The target is a chemotaxis protein: MPLPIVIADDSLLARKLLTKALPGGWDVEVTYAANGREALALYRDGKASVMFLDLTMPDMSGYQVLETLRHEDLNTFVIVVSADIQPQAQARVRELGAIAFVAKPVTSEALLPILKEYGLYA

The starting antibody Fv, with heavy (H:) and light (L:) chains each numbered sequentially: VH: QVQLQQPGAELVKPGASVKMSCKASGYTFTSYVMTWVKQRPGQGLEWIGDIDPYSGRTNYNEKFKSKATLTVDTSSSTAYMQLRSLTSEDSAVYYCARSLHPLPRFLSPLAYWGQGTSVTVSS VL: DIVLTQSPVSLAVSLGQRATISCRASESPKYPLLDSLYWYQQKPGQAPKLLIYRASKLQSGIPARFSGSGSRTDFTLTIHPVEADDVATYYCQQSTSLPYTFGGGTKLEIK

This is the structural model for those sequences.
């Protein structure tokens, strides 16, 4: 079975660019969320073994998604994808349970080490 | 430097309760799950349960659910385990241990351990 | 409950030789793509020490002569070459399914 992943970003362009940056040959089934509530619904539906999570979304931010997942006993690999590269932002998402932080623009080269580290890509 | 400080020993009477502490330092206390492990003399390790200090959420081994209560005090960065209705079966070393990663819990081995509290139940 | 069965219960190995310790799981500790299977070393009077996580990843500060391997339900800790400092009991642990469980332990001695 392909690995179910969610790409959560309110920007259609950002979702398309991240999809294009996914490593070749990665056996995944991608589902998209345009906001945090959609991302959580997909997680609860078992479609997010991995979640690529933008921090800056209207109504429910990526931080709020992480906090909610934490209270629901987080069972997903969260990789934060953000333009906000400040160390404070990176530290905060790690403390909330994200396994990695990747700066926009996302490249396959940036993703591969993280995916291999966690056994998500061969 | 991550440290988990536990009292060394507790001598208690049968039928009583004991509440032992695990004082954490060197890291953000609320970021990591705290786990409790039992080891009887000359025997292996048993997972008692864990607590997420951020949310207060607990998971218990069913074997210990009526025996142990896990709590935290975030203002003092201290985790607690209370054991009730003590019998000789409860005489053991009890460890607190911190996960390697904040979450997810299913990826998180026990990377940092306290020195253990030796509980002796005797009349 | 996932039962972890370790073998042998004890072994004696000459300095410089290879020690092999087995951990068999009653069902695969894989979730979703990683084996949540860990190895600990415990010396007398001390707390356990993490050696290996995710079946094969060496914890920071652990010598490379420790290695982990295996998949599905059969996992192995290998120590090569064995040194005097390795006298201890070794435990495997899974964290895939509640309750989390440990193996019964394997005691390593130098002969």
């Amino acid at each position: 079975m392909p690995l179910p992943i969610v790409i959560a970003d309110d920007s259609l362009l950002a979702r398309k660019l991240l999809t294009k940056a996914l490593p070749g040959g990665w056996d995944v089934e991608v589902t998209y969320a345009a906001n945090g509530r959609e991302a959580l619904a997909l997680y609860r539906d078992g479609k997010a073994s991995v979640m690529f999570l933008d921090l800056t979304m209207p109504d429910m931010s990526g931080y709020q998604v992480l906090e909610t997942l934490r209270h629901e006993d987080l069972n997903t690999f969260v990789i934060v994808v953000s333009a906000d590269i400040q160390p404070q932002a990176q530290a905060r998402v790690r403390e909330l349970g994200a396994i990695a932080f990747v700066a926009k623009p996302v490249t396959s080269e940036a993703l591969l080490p993280i995916l291999k580290e966690y056994g998500l890509y061969a | 430097q991550v440290q988990l400080q536990q009292p060394g020993a507790e001598l208690v009477k049968p039928g009583a309760s004991v509440k032992m502490s695990c004082k954490a330092s060197g890291y953000t206390f609320t970021s990591y799950v705290m786990t409790w492990v039992k080891q009887r003399p000359g025997q292996g390790l048993e997972w008692i349960g864990d607590i997420d200090p951020y949310s207060g959420r607990t998971n218990y081994n069913e074997k210990f659910k009526s025996k142990a209560t896990l709590t935290v005090d975030t203002s003092s960065s201290t985790a607690y385990m209370q054991l009730r209705s003590l019998t000789s079966e409860d005489s053991a070393v009890y460890y607190c241990a911190r996960s390697l990663h904040p979450l997810p819990r299913f990826l998180s081995p026990l990377a940092y351990w306290g020195q253990g509290t030796s509980v002796t139940v005797s009349s | 409950d996932i039962v972890l069965t370790q073998s042998p219960v004890s072994l004696a190995v000459s300095l410089g030789q290879r020690a092999t310790i087995s951990c068999r799981a009653s069902e695969s500790p894989k979730y979703p793509l990683l084996d949540s299977l860990y190895w600990y070393q415990q010396k007398p009077g001390q707390a356990p020490k993490l050696l290996i996580y995710r079946a094969s990843k060496l914890q920071s500060g652990i010598p490379a002569r420790f290695s982990g391997s295996g998949s599905r339900t059969d996992f192995t800790l290998t120590i090569h070459p064995v040194e005097a400092d390795d006298v201890a009991t070794y435990y495997c642990q899974q964290s895939t399914s509640l309750p989390y469980t440990f193996g019964g332990g394997t005691k390593l001695e130098i002969k």

All structures and binding effects described here were computed, and none was measured.

## Variant 1

H:S31N in CDR-H1 and H:R57K in CDR-H2 were together predicted to diminish binding relative to the starting design, which remained the incumbent. The asparagine still lay against E95 and the lysine against D73 (unprefixed residues are the target's). With the same partners before and after, the contacts offered no explanation.

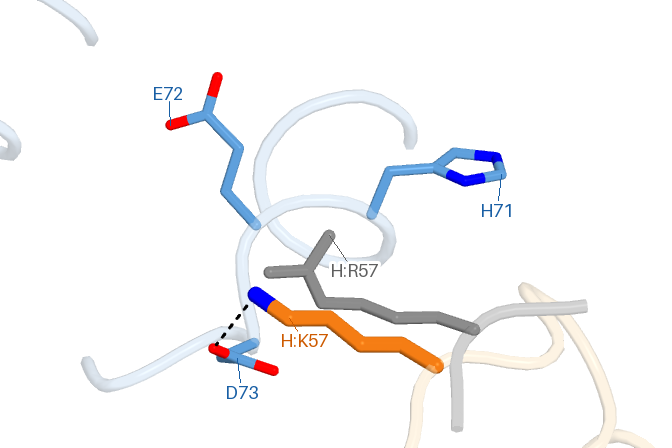
H:R57K near H71, E72 and D73, with the old side chain in gray, the new one in orange and target residues in blue. Dashes in these pictures mark polar contacts in a single prediction; the text follows the consensus of the predictions, so the two can differ.

## Variant 2

With H:S31R, H:L103F, H:F106H and H:S108A, predicted affinity rose, making this the new incumbent. In CDR-H3, H:F103 offered R70 and L74 a broader surface than leucine had, while H:H106 gave up contact with F77 but hydrogen-bonded to N75, a fitting partner for its polar ring. H:R31 bonded to the backbone of R94, at the price of bringing two positive charges together. Position H:108 had no lasting contact either way. No one substitution could be credited.

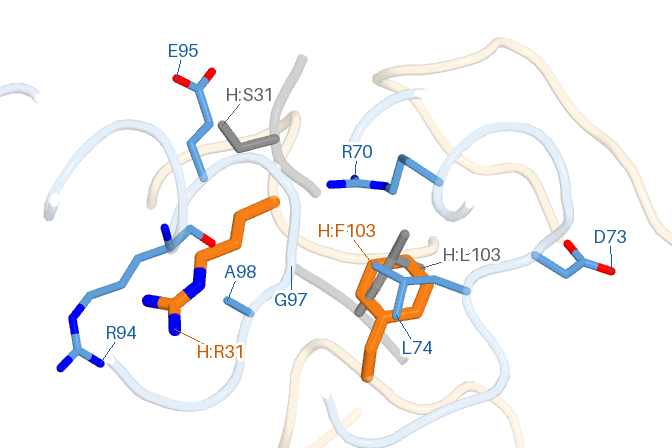
H:L103F and H:S31R with R70, L74, R94 and E95.

## Variant 3

H:R31E and H:Y54N were predicted to destabilize the complex sharply. The tyrosine in CDR-H2 had hydrogen-bonded to E67 and rested against R70 and L96, whereas the shorter asparagine reached only R70. The glutamate lost the bond to R94's backbone and put a negative charge beside E95. Lost surface and charge repulsion may both have contributed.

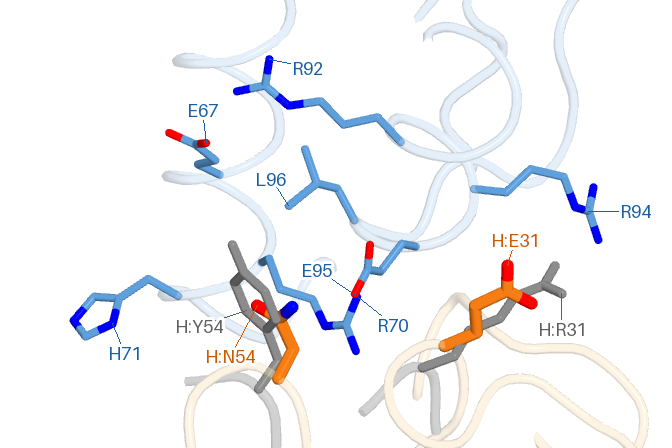
H:Y54N and H:R31E among E67, R70, R94, E95 and L96.

## Variant 4

Predicted affinity fell steeply with H:D52T, H:S55H and H:P104L. Neutral threonine replaced the aspartate's salt bridge to R70 with a hydrogen bond to D73. H:P104 had lain along N75, T76 and F77, but leucine touched only F77. H:H55 added contact with D73, apparently too little to compensate, and H:T30 lost its bonds to R70 and E95.

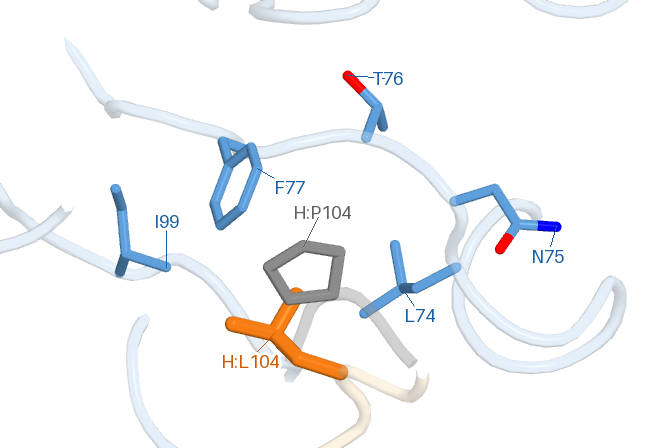
H:P104L beside N75, T76 and F77.

## Variant 5

The combination of H:R31S, H:D52N and L:Y31D was expected to hurt badly. The binder shifted, and H:Y54 left E67 and L96. H:N52 bonded to D73 and the backbone of R70, but without a charge it could not keep the salt bridge. H:S31 bonded to E95's backbone instead of R94's. In CDR-L1, the aspartate lost the tyrosine's bond to the N75 backbone and only grazed the target.

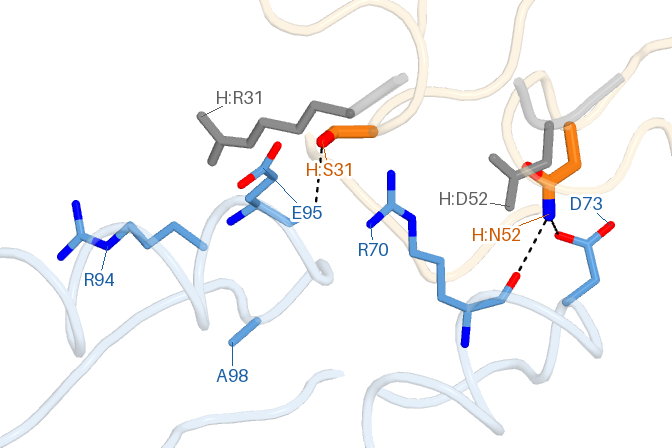
H:R31S and H:D52N near R70, D73, R94 and E95.

## Variant 6

H:D52E, H:Y54F, H:R105K and L:Y31F reduced predicted binding. The binder moved again. Glutamate kept the R70 salt bridge, but the longer acid sat close to the like charge of D73, while H:K105 lost arginine's salt bridge to that residue. Both phenylalanines lacked the hydrogen bonds of the tyrosines they replaced, to E67 from H:54 and to N75's backbone from L:31. Even conservative swaps can strip away polar contacts.

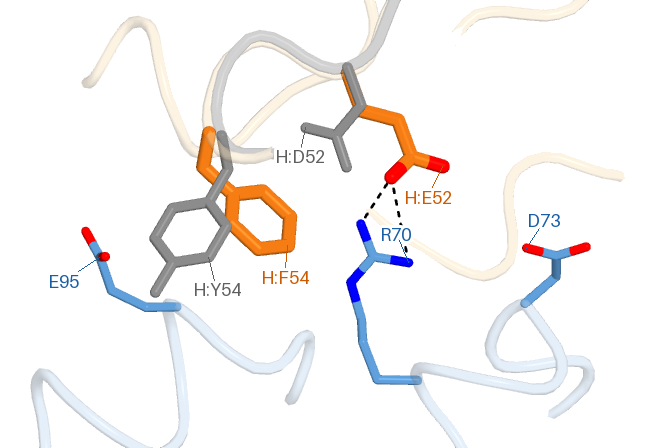
H:Y54F and H:D52E near R70, D73 and E95, with the old binder laid onto the new pose.

## Variant 7

Pairing H:Y54G with H:N59S was predicted to diminish binding. Glycine left E67 and L96 uncovered and only brushed R70, and the shorter serine lost asparagine's hydrogen bond to D73. As with asparagine and phenylalanine at H:54, the result suggested that tyrosine's combination of ring and hydroxyl suited this patch.

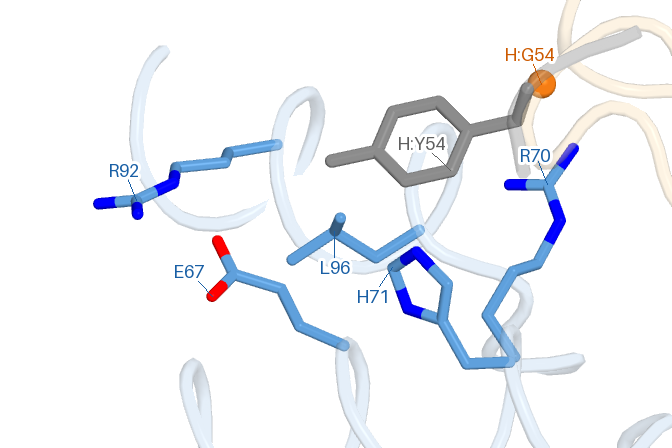
H:Y54G facing E67, R70, H71 and L96.

## Variant 8

H:R31S, H:L107I and H:P109G were predicted to stabilize the complex, and the variant became the incumbent. Isoleucine kept leucine's contact with F77 and added Y118, a good match between a branched hydrocarbon and aromatic rings. Restoring serine removed both the bond to R94 and the charge conflict with it. H:G109, like the proline, had no stable contact, though it may have changed the loop's shape. Elsewhere, L:L33 gained a backbone-to-backbone hydrogen bond with G119 and contact with Y121.

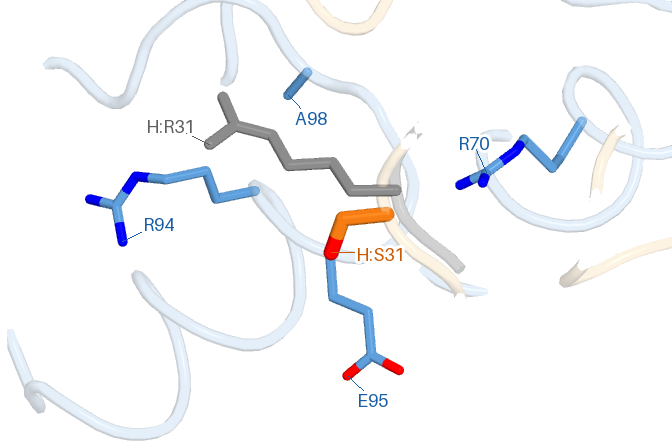
H:R31S near R70, R94 and E95.

## Variant 9

For H:S55R, H:R57G, L:L33R and the framework substitution L:Y53D, predicted affinity fell. L:L33 had lain along G119, L120 and Y121, but arginine reached instead toward M1, L3 and D27. It formed a salt bridge with D27, and H:R55 left H71 to form one with E67. These new charge pairs apparently did not repay the loss of the leucine's contacts and of H:R57's bridge to D73. Neither residue at L:53 engaged the target consistently.

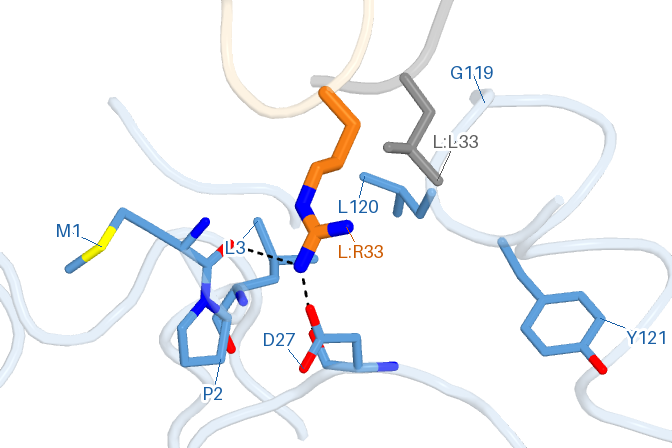
L:L33R with M1, L3, D27 and G119 to Y121.

## Variant 10

H:F103L, H:I107L and L:P32I were expected to hurt. H:L103 kept R70 and L74 as partners, though with a smaller side chain, and H:L107 held Y118 but lost F77. L:I32 retained the proline's contacts with L3, F77 and L120 but not G119. All these side chains were nonpolar, so shape probably mattered, although H:Y54 and H:R57 also lost polar bonds.

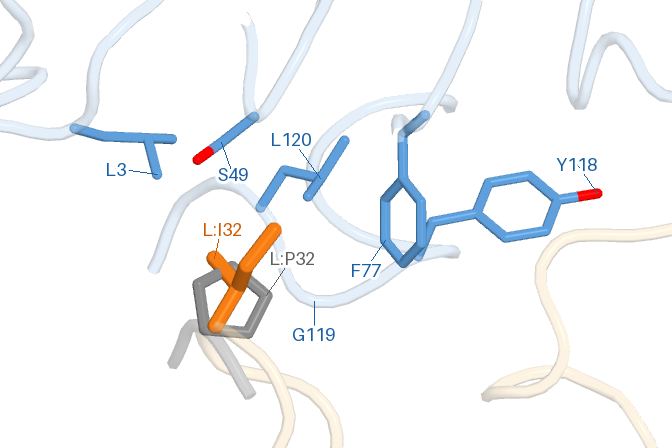
L:P32I among L3, F77, G119 and L120.

## Variant 11

Predicted binding was reduced by H:H101R with H:I107L. Arginine preserved histidine's contact with Y118 and added a salt bridge to E117, and this time the leucine touched both F77 and Y118. H:P104 lost N75, but otherwise the contacts did little to explain the decline. An extra salt bridge did not guarantee a better design.

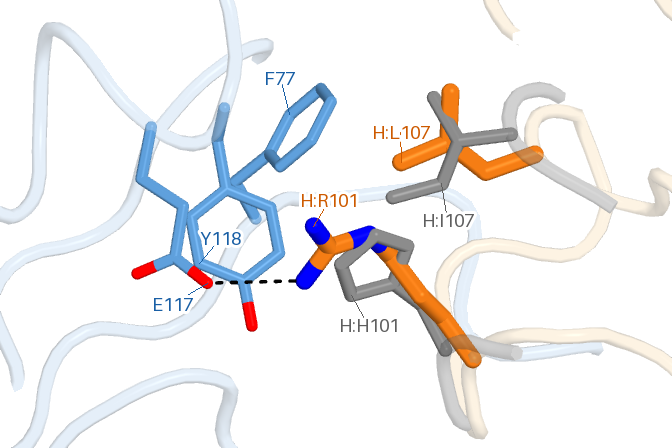
H:H101R and H:I107L beside F77, E117 and Y118.

## Variant 12

H:R105N and L:Y31W were predicted to destabilize the complex. The short, neutral asparagine could not keep the salt bridge to D73. Tryptophan added N75 to tyrosine's contact with F77, but nearby L:L33 lost its hold on G119, perhaps because the larger ring displaced the loop.

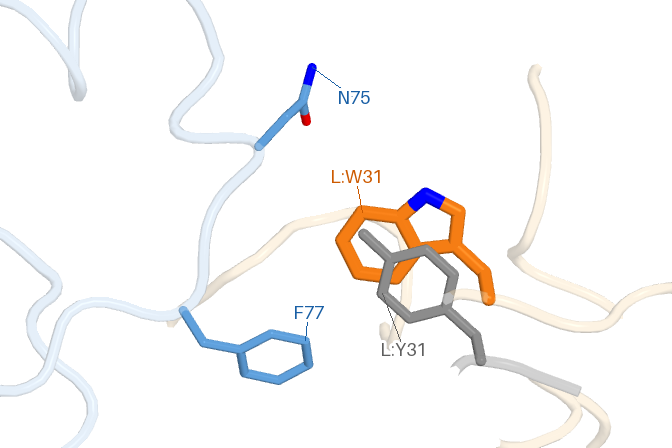
L:Y31W against N75 and F77.

## Variant 13

H:Y32Q and H:L100F were predicted to boost binding, and both were carried into a new incumbent. Glutamine only skimmed R70, as tyrosine had, and neither residue at H:100 made lasting target contact. Any benefit was therefore probably indirect, through the positioning of the loops. H:T28 gained a hydrogen bond to E95, while H:Y54 lost its bond to E67.

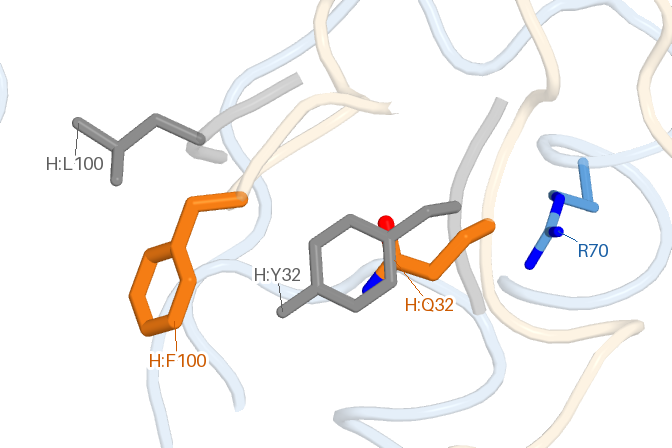
H:Y32Q and H:L100F, shown with R70.

## Variant 14

With H:R57K, H:F103L, L:P32D and L:L33F, predicted affinity dropped a long way. The binder shifted, and CDR-L1 let go of the target's C-terminal stretch: L:D32 left the largely nonpolar L3, F77, G119 and L120 patch for S49, and L:F33 moved to M1 and P4. Phenylalanine at H:103 had spanned R70, D73 and L74, but leucine kept only L74. A salt bridge from H:K57 to D73 did not rescue the variant.

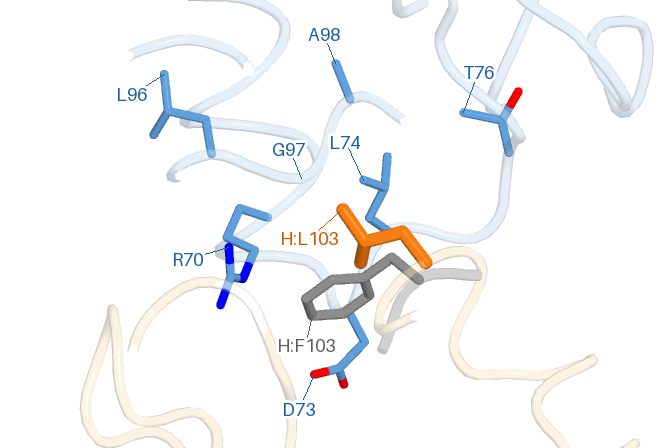
H:F103L near R70, D73 and L74.

## Variant 15

H:Q32Y and L:S36V were predicted to diminish binding greatly. The restored tyrosine grazed R70 just as glutamine had, and L:36 had no regular target partner before or after, so direct contacts did not account for the drop. H:T28 lost its bond to E95 and H:S31 lost touch with it. That fitted a supporting role for H:Q32, though the valine could also have been responsible.

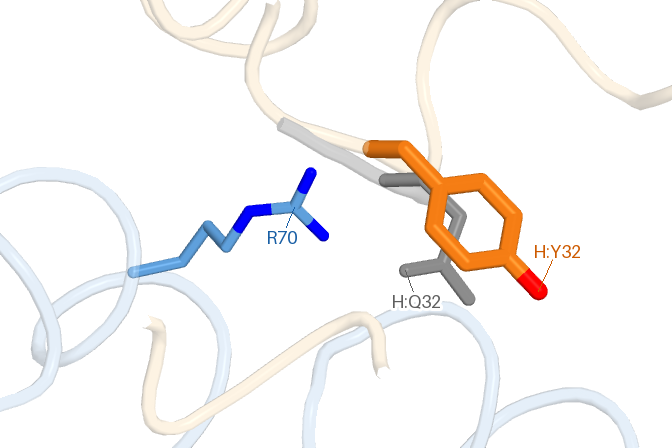
H:Q32Y near R70.

## Variant 16

H:Q32E, H:R57G, H:P104L and L:L34N were expected to hurt severely. The binder settled differently, with H:T28 and H:S31 leaving E95, although H:E32 still brushed R70. Glycine gave up arginine's contact with D73, and L:N34 exchanged leucine's contact with G119 for a bond to Y118's backbone. H:L104 reached I99 and Y118 but again abandoned N75 and T76, suggesting that compact, rigid proline fitted that loop better.

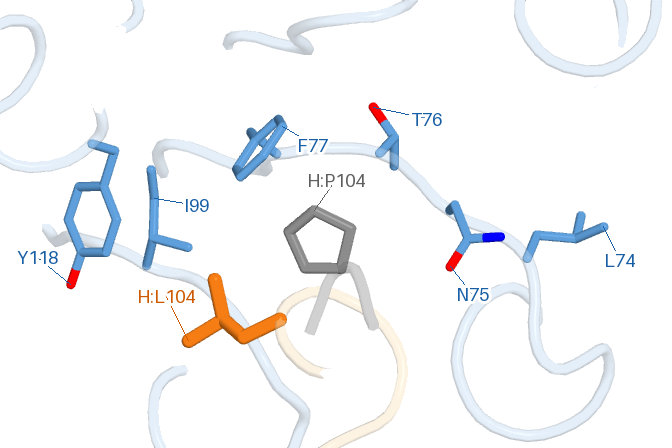
H:P104L among N75, T76, F77, I99 and Y118.

## Variant 17

H:S31D, H:D52F, H:F103V and L:P32T were predicted to destabilize the complex substantially, so the incumbent stood. H:F52 lay against R70, H71 and D73 but could form no salt bridge, and the small H:V103 lost R70, D73 and L74 altogether. H:D31 left E95 for R70. L:T32 gained bonds to the backbones of Y118 and G119 while losing L3, which seemingly could not offset the heavy chain's losses.

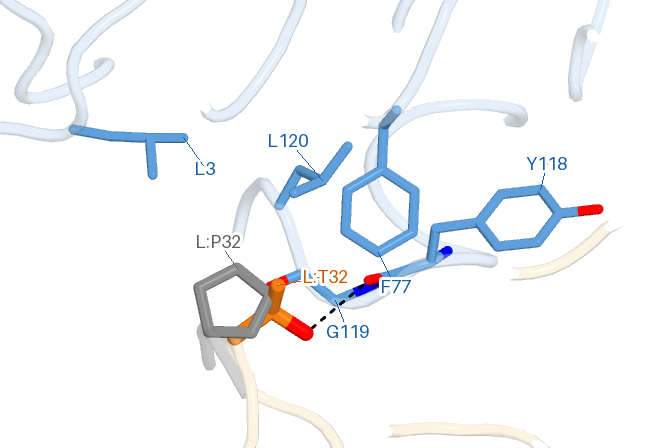
L:P32T with L3, F77, Y118, G119 and L120.

## What the predictions favor

Variant 13 was the best design overall, with predicted binding much improved over the start and a confidently modelled interface. It carried H:Y32Q, H:L100F, H:L103F, H:F106H, H:L107I, H:S108A and H:P109G, with the light chain unchanged.

Its sequences: VH: QVQLQQPGAELVKPGASVKMSCKASGYTFTSQVMTWVKQRPGQGLEWIGDIDPYSGRTNYNEKFKSKATLTVDTSSSTAYMQLRSLTSEDSAVYYCARSFHPFPRHIAGLAYWGQGTSVTVSS VL: DIVLTQSPVSLAVSLGQRATISCRASESPKYPLLDSLYWYQQKPGQAPKLLIYRASKLQSGIPARFSGSGSRTDFTLTIHPVEADDVATYYCQQSTSLPYTFGGGTKLEIK

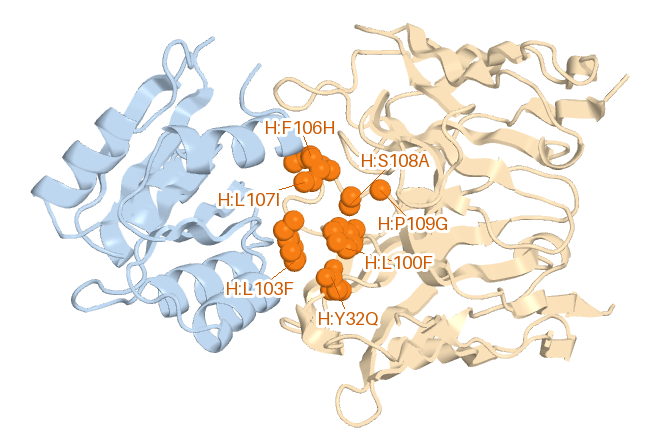
The final complex, with the target in pale blue, the binder in pale orange and side chains that differ from the start as orange spheres.

Substitutions always came in groups, so these preferences are inferences. Around R70 and D73, the predictions favor a short acid at H:52 to pair with R70 and arginines at H:57 and H:105 facing D73. They also favor aromatic cover: tyrosine at H:54 over R70, H71 and L96, and phenylalanine at H:103 over R70 and L74. Beside E95, the small hydroxyl side chains of H:T28 and H:S31 fitted well, with glutamine at H:32 and phenylalanine at H:100 as possible indirect support.

From N75 to the C-terminus, the predictions favor proline at H:104 along the target's loop, histidines at H:106 and H:101 bonding to N75 and Y118, and isoleucine at H:107 against F77 and Y118. CDR-L1 did best with tyrosine at L:31 on F77, followed by the nonpolar L:P32, L:L33 and L:L34 around G119.

The predictions argue against acids at H:31, neutral or longer side chains at H:52, smaller ones at H:54 or H:103, and charges at L:32 or L:33. New salt bridges elsewhere never came with a predicted gain when those established contacts were given up.